Mutating a nanobody against a lipocalin-like protein

The target is a lipocalin-like domain-containing protein from Cytophagales: MTRLLFLLFGLALSAAQCEADVDPELSKLDGKWIMYKIGVGYPPPNGPTELVPTEKETLEIDAKERTLIRKVNGVVTESTKIEIGDHPKSSPNPRLALVFLESKTYSFLRIDETKGEISLYQKCPLEAELADGGTFYYKKQ

The starting binder, a nanobody numbered sequentially along its chain: QVQLVESGGGLVQAGGSLRLSCAASGFTRKPLADYWYRQAPGKEREWVAAIRNDGGSSEYADSVKGRFTISRDNAKNTVYLQMNSLKPEDTAVYYCYVIGPNFYWGQGTQVTVSA

In silico complex, binder last:
Amino acid sequence: MTRLLFLLFGLALSAAQCEADVDPELSKLDGKWIMYKIGVGYPPPNGPTELVPTEKETLEIDAKERTLIRKVNGVVTESTKIEIGDHPKSSPNPRLALVFLESKTYSFLRIDETKGEISLYQKCPLEAELADGGTFYYKKQ
Amino acid sequence: QVQLVESGGGLVQAGGSLRLSCAASGFTRKPLADYWYRQAPGKEREWVAAIRNDGGSSEYADSVKGRFTISRDNAKNTVYLQMNSLKPEDTAVYYCYVIGPNFYWGQGTQVTVSA
């Protein structure tokens, strides 16, 4: 909790003080994304480590307004304010995270600008840490 | 709010049968896959069975093939594990693992098979 809260507090102060600037990492998320793959966090041995979604799931991220809308088959299932920042860790190399303010959860985030892809680790409560979790993969629409 | 409720564990003699259930609620989309895992004391958690909702079939660990059957009732959003011809080495805590809007583990249910 405390580590993630310090990160969130710092990001919130930066955003509140400079409306003209969008966080550089968050700006990379701006736009519409479609889920194309699910990485299984605890896969069976010799079984599939990845699954293909059977329902259309999209994210619509507005970096300026700091919002995310999730839809499944066109129906809104999540609408939330978001924050981005490094996870406050004892490690000198903290991991980038996306925070979902309405659910008070976060996901570790990876951005692959070359492929137009992002991944979100499974959601975790703000005060918790998760290792070896599953991952949702999205591509730019 | 998402909940997984496991039930059906207990004490049974070798050669007997049990049916485990894992009822899911609060999902914003249908589960893509359901799994059963088990963990005996002092051992790593091991995969038992899987069922996929993307047109795939059921799969089983070699140690349970022909004895265990995974199935799903979509109307009840419940996955089952029918366990027949139980052996003492099947003794473990059994967990459901569900891939839905997020990744969810059940609380576990104890299965004890006596000689």

All structures and binding outcomes here are computed predictions, not measurements.

Q: What do L32N in CDR1 and N102G in CDR3 do to the starting binder?

A: The modelled interaction gets weaker. Leu32 nestles among the target's Ile38, Leu51 and Thr54; asparagine hydrogen-bonds to Thr54 and the Val52 backbone but leaves Leu51. Gly102 gives up the target's Gln122 and Lys123. The new polar bonds apparently cannot repay these losses, and the starting binder remains the current lead.

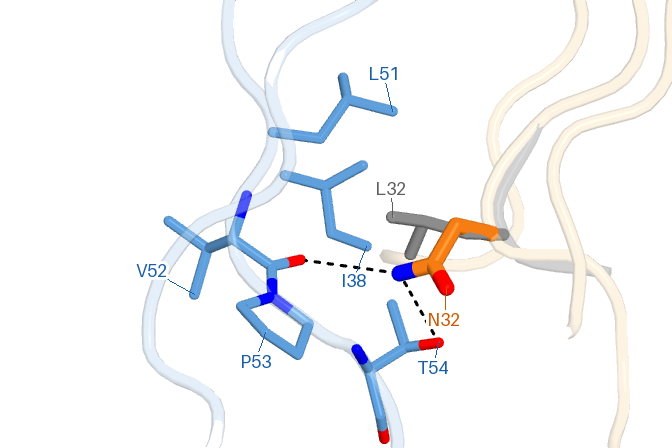
L32N beside target Ile38, Leu51 and Thr54, with the old side chain gray, the new one orange and target residues blue. The close-ups each come from a single predicted structure, whose polar contacts are dashed; the description keeps to bonds found in a majority of the models.

Q: How does a mutant with A33L and Y35T, both in CDR1, fare?

A: Computed binding drops sharply, and no reliable complex emerges. Ala33 grazes the target's Leu51, and Tyr35 rests against its Pro44. Leucine may crowd the first site, or threonine may fall short of the proline.

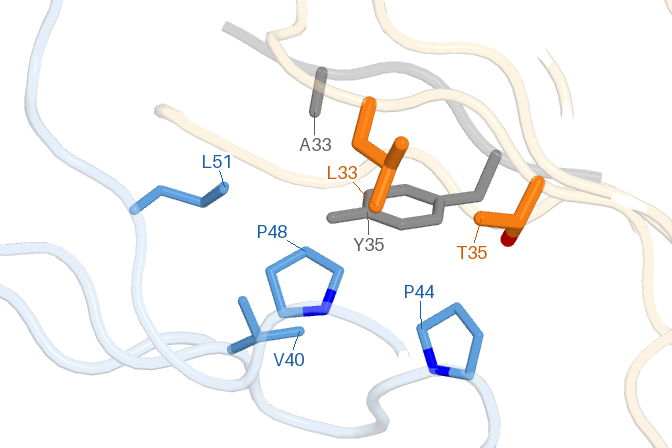
Y35T and A33L near target Val40, Pro44, Pro48 and Leu51.

Q: What follows from R52T and D54S in CDR2?

A: The mutant is far less likely to bind, by the model, and has no dependable placement. Arg52 lies against the target's Leu51, while Asp54 skims its Val52 and Thr54. Shorter side chains may lose that reach, though such modest contacts hardly explain the collapse.

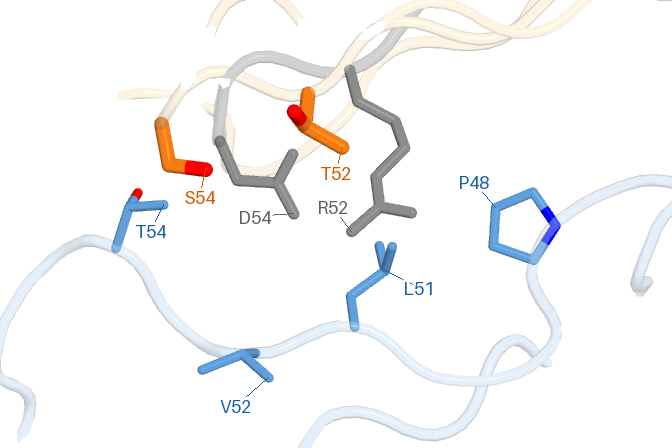
R52T and D54S near target Pro48, Leu51, Val52 and Thr54.

Q: What happens with Y35K and the CDR3 mutation I99V?

A: They are predicted to be very damaging, leaving the docking uncertain. Lysine replaces a ring with a flexible, charged chain beside the target's Pro44, and valine shortens the side chain meeting its Val40. Both could loosen nonpolar packing.

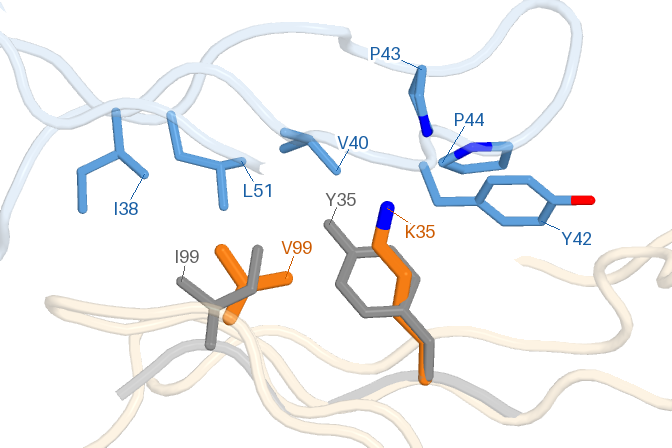
Y35K and I99V, laid onto the earlier design's pose, near target Val40, Pro44 and Leu51.

Q: What is the effect of P31I in CDR1 with G100S in CDR3?

A: The pair is predicted to boost binding, and this mutant becomes the current lead. Neither new residue steadily touches the target. Elsewhere, binder Arg29 gains a salt bridge to Glu55, Ala33 settles on Leu51 and Tyr35 reaches Val40, while Thr28, Lys30 and Trp47 shed contacts. Replacing proline and glycine changes backbone freedom, so the loops may sit differently.

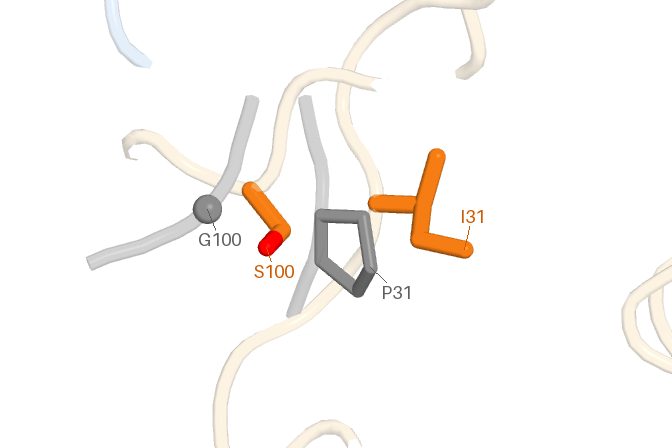
G100S and P31I, with no target residue close enough to be drawn.

Q: How does the current lead respond to R29K and F103W?

A: Its modelled interaction gets much weaker, with no trustworthy pose. Arg29 in CDR1 pairs with the target's Glu55 and Glu57, which lysine's smaller charged tip may struggle to span. Phe103 in CDR3 fits against target Ile38, Val40 and Gly134, where tryptophan may be too bulky.

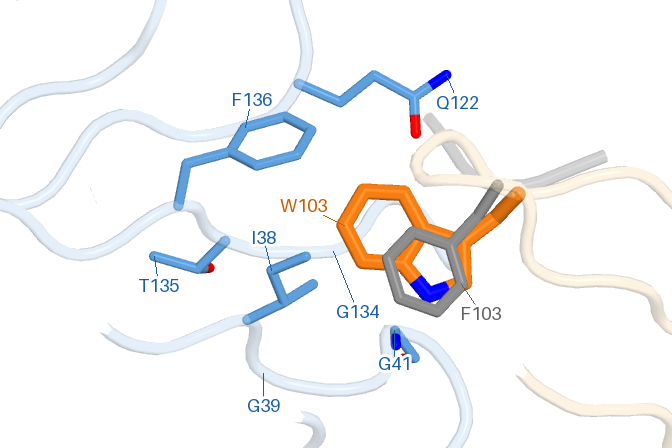
F103W near target Ile38, Gln122, Gly134 and Phe136.

Q: What comes of D34V in CDR1 with N53Y and D54V in CDR2?

A: Computed binding goes up, making this mutant the current lead. Val54 sits against the target's Thr54, which aspartate only brushed, plausibly because valine suits threonine's methyl group. Positions 34 and 53 make no steady target contact before or after. Binder Lys30 gains contact with Glu55, while Pro101 eases off Phe136. No single mutation can take the credit.

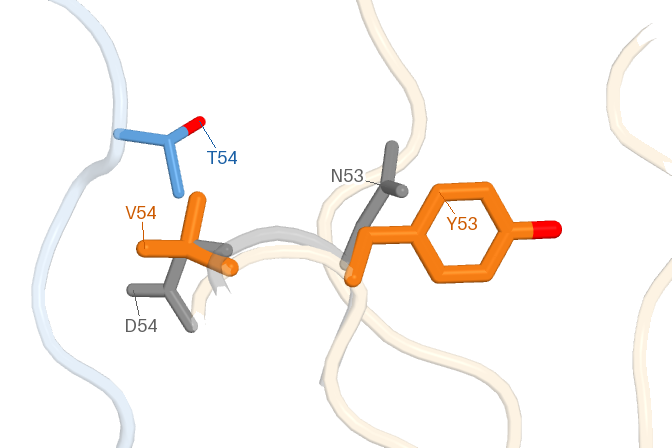
D54V and N53Y near target Thr54.

Q: What do K30H and V54A change?

A: They are predicted to be tolerated, with binding about level, so the current lead stays. His30 keeps lysine's contact with the target's Glu55 and adds hydrogen bonds to it and Thr54. Ala54 mostly withdraws from Thr54, and binder Leu32 trades Ile38 and Leu51 for Pro53. Gains and losses may cancel.

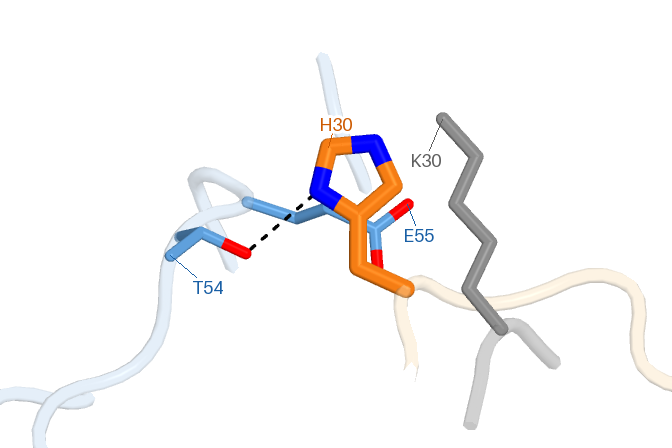
K30H beside target Thr54 and Glu55.

Q: How does CDR3 cope with P101V, N102V and F103N?

A: Computed binding falls steeply. Val101 stays peripheral, and Val102 still meets the target's Gln122. Asn103 keeps the backbone hydrogen bond to Gln122 but loses the ring's contacts with Ile38, Val40, Gly133 and Gly134. Uncovering that largely nonpolar patch is the likeliest cost.

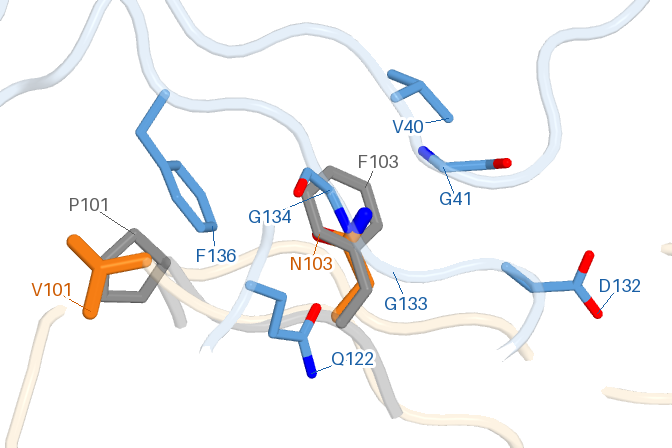
F103N and P101V near target Val40, Gln122, Gly134 and Phe136.

Q: What results from Y35N together with F103Y?

A: The model finds binding far less likely and cannot settle on a complex. In the current lead, Tyr35 covers the target's Val40, Pro44 and Pro48 and hydrogen-bonds to the Pro48 backbone. Asparagine is probably too short for this, and the hydroxyl added at 103 may fit poorly against the target.

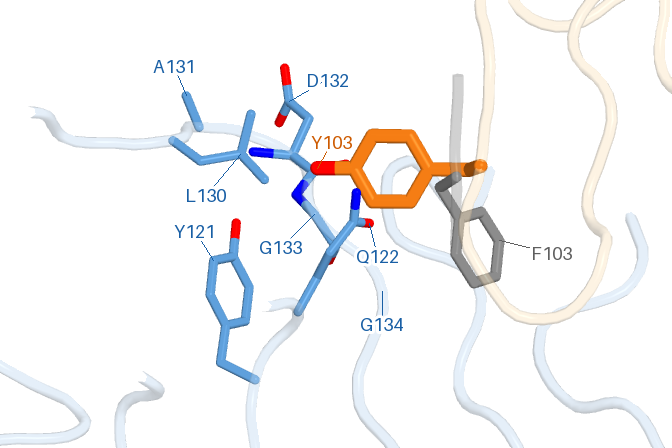
F103Y near target Gln122, Asp132, Gly133 and Gly134.

Q: What about Y35P, I99V and P101L?

A: These mutations are predicted to diminish binding greatly, and no credible pose remains. Proline removes Tyr35's ring and hydroxyl and may distort its strand. Valine shortens Ile99, which now meets the target's Leu51, while leucine adds bulk near its Ile38 and Phe136. Their effects cannot be separated.

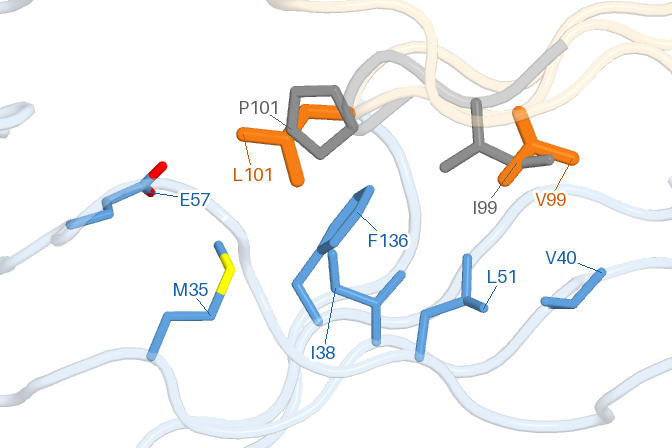
P101L and I99V near target Ile38, Val40, Leu51 and Phe136.

Q: How do Y97T and P101I in CDR3 turn out?

A: The modelled interaction becomes far weaker. Tyr97 leans on the target's Tyr42 and hydrogen-bonds to the backbone of Gly41, Tyr42 and Asp132; threonine keeps none of this, presumably for lack of reach. Ile101 makes only glancing contacts. Binder Arg45 gains a salt bridge to Asp132, but Trp105 loses its hydrogen bond there.

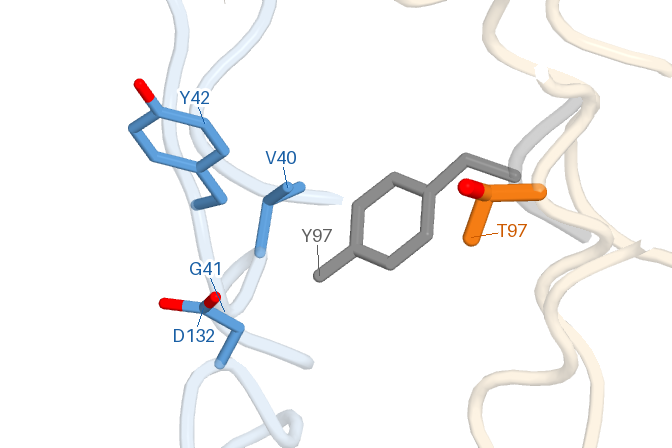
Y97T near target Val40, Gly41, Tyr42 and Asp132.

Q: What is the outcome of L32I, E59D and N102R?

A: Computed binding goes down a long way. Ile32 keeps the target's Leu51 and Thr54 but misses Ile38, while Asp59 in CDR2 retains Pro48. Arg102 still meets Gln122 but brings positive charge near the target's Lys123. Repulsion and poorer packing may both contribute.

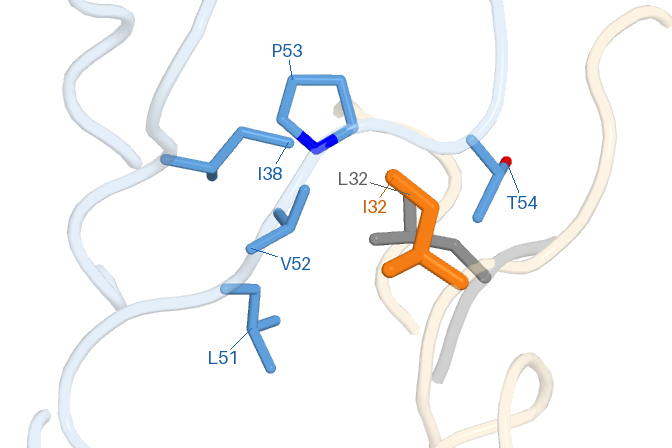
L32I near target Ile38, Leu51 and Thr54.

Q: How does a mutant carrying R29K, R52W and Y97L compare?

A: It is less likely to bind, by the model. Lys29 keeps the salt bridge to the target's Glu57 but loses Glu55 and Val72. Leu97 makes no steady contact, forfeiting tyrosine's hydrogen bonds. Trp52 presses against target Pro44 and Pro48, firmer contact than arginine's, which may soften the losses.

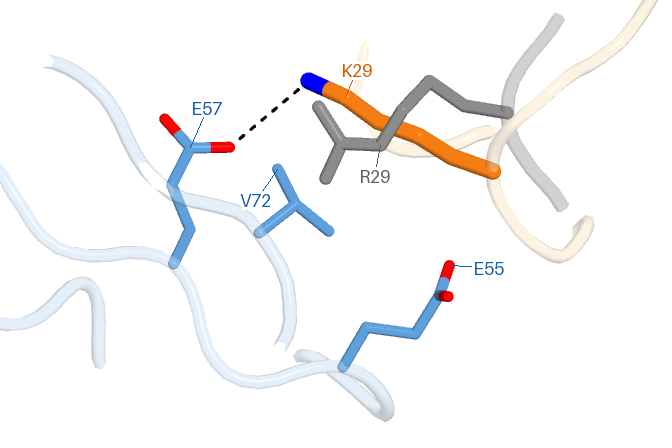
R29K near target Glu55, Glu57 and Val72.

Q: What do K30E, L32Q and R52Q do together?

A: They are predicted to be highly damaging. Glu30 gains hydrogen bonds but puts negative charge beside the target's Glu55. Gln32 hydrogen-bonds to target Thr54 and leaves Leu51, which Gln52 now contacts. As with asparagine at 32, extra polar bonds bring no rescue, and repulsion probably adds to the cost.

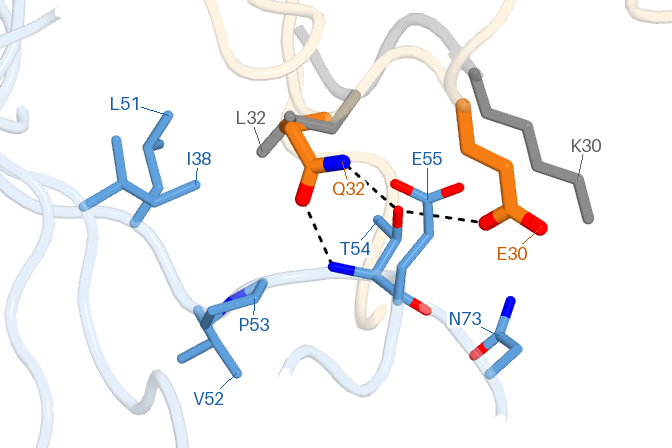
L32Q and K30E near target Ile38, Leu51, Thr54 and Glu55.

Q: Where do A33S, Y35L and A50K take the current lead?

A: To much lower computed binding, without a reliable docking. Serine adds polarity against the target's Leu51, and leucine lacks Tyr35's flat face and hydroxyl. Ala50 in CDR2 sits against target Pro48, probably leaving little room for lysine.

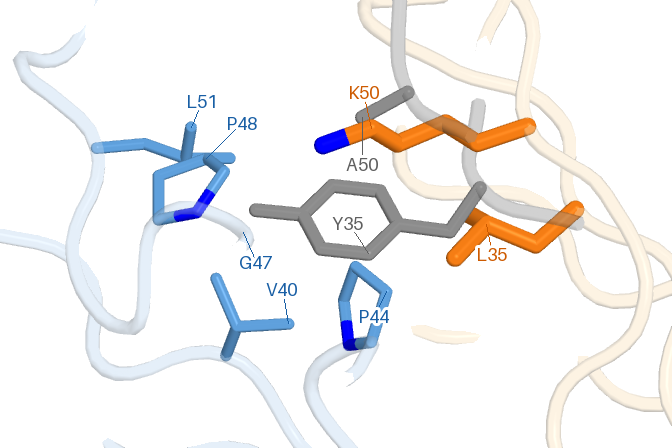
Y35L and A50K near target Val40, Pro44, Pro48 and Leu51.

Q: What is predicted for R29T, Y35Q and A50I?

A: A far weaker interaction, with the binder's position unresolved. Threonine cannot form Arg29's salt bridges to the target's Glu55 and Glu57. Glutamine removes the ring lying on target Pro44 and Pro48, and isoleucine may crowd Pro48. Any of these could be responsible.

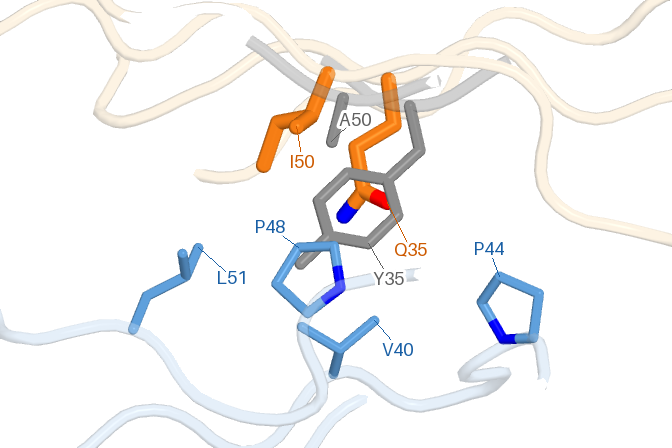
Y35Q and A50I near target Val40, Pro44, Pro48 and Leu51.

Q: What happens with A33F, N102L and F103H?

A: The mutant is predicted to bind far more weakly, and in a different pose. Phe33 takes over the target's Ile38, Val40 and Gly134, formerly Phe103's patch. His103 moves to target Tyr42, and Leu102 leaves Gln122. The large ring at 33 may force this rearrangement.

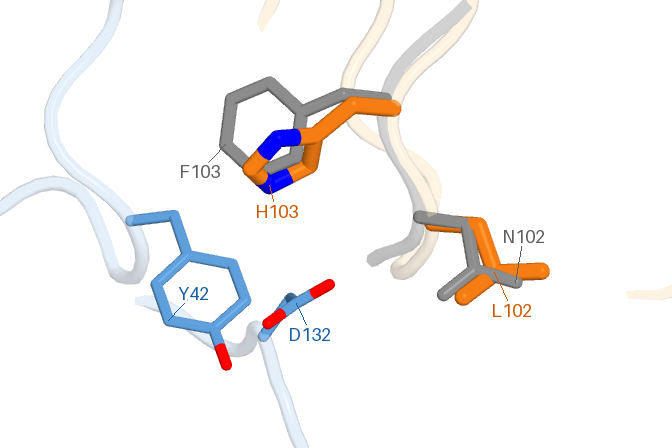
F103H and N102L near target Tyr42 and Asp132, with the old binder laid onto the new pose.

The best design overall carries P31I, D34V, N53Y, D54V and G100S. It has a confidently modelled interface and is predicted to bind far better than the starting binder: QVQLVESGGGLVQAGGSLRLSCAASGFTRKILAVYWYRQAPGKEREWVAAIRYVGGSSEYADSVKGRFTISRDNAKNTVYLQMNSLKPEDTAVYYCYVISPNFYWGQGTQVTVSA

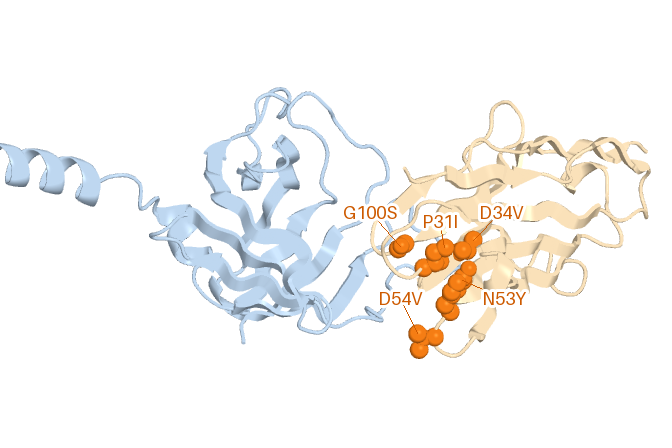
The final complex, with the target pale blue, the binder pale orange and side chains that differ from the start as orange spheres.

The predictions favor an aromatic core, although no mutation was tested alone. Binder Tyr35 covers the target's Val40, Pro44 and Pro48, Tyr97 hydrogen-bonds to the backbone around its Tyr42, and Phe103 covers its Ile38, Val40, Gly133 and Gly134. Every mutant replacing one of these fares worse. The framework's Tyr37, Arg45 and Trp105 also surround target Tyr42, and Trp47 lies along the Pro44 to Pro48 loop.

Around that core, the model prefers arginine at binder position 29 for the target's Glu55 and Glu57, leucine at 32 and isoleucine at 99 for its nonpolar surface around Leu51, and small alanines at 33 and 50. Gains come from changes at or beyond the interface's edge, with the core left intact. The predictions argue against trading nonpolar packing for hydrogen bonds, crowding those alanine sites, and placing negative charge near the target's Glu55 or positive charge near its Lys123.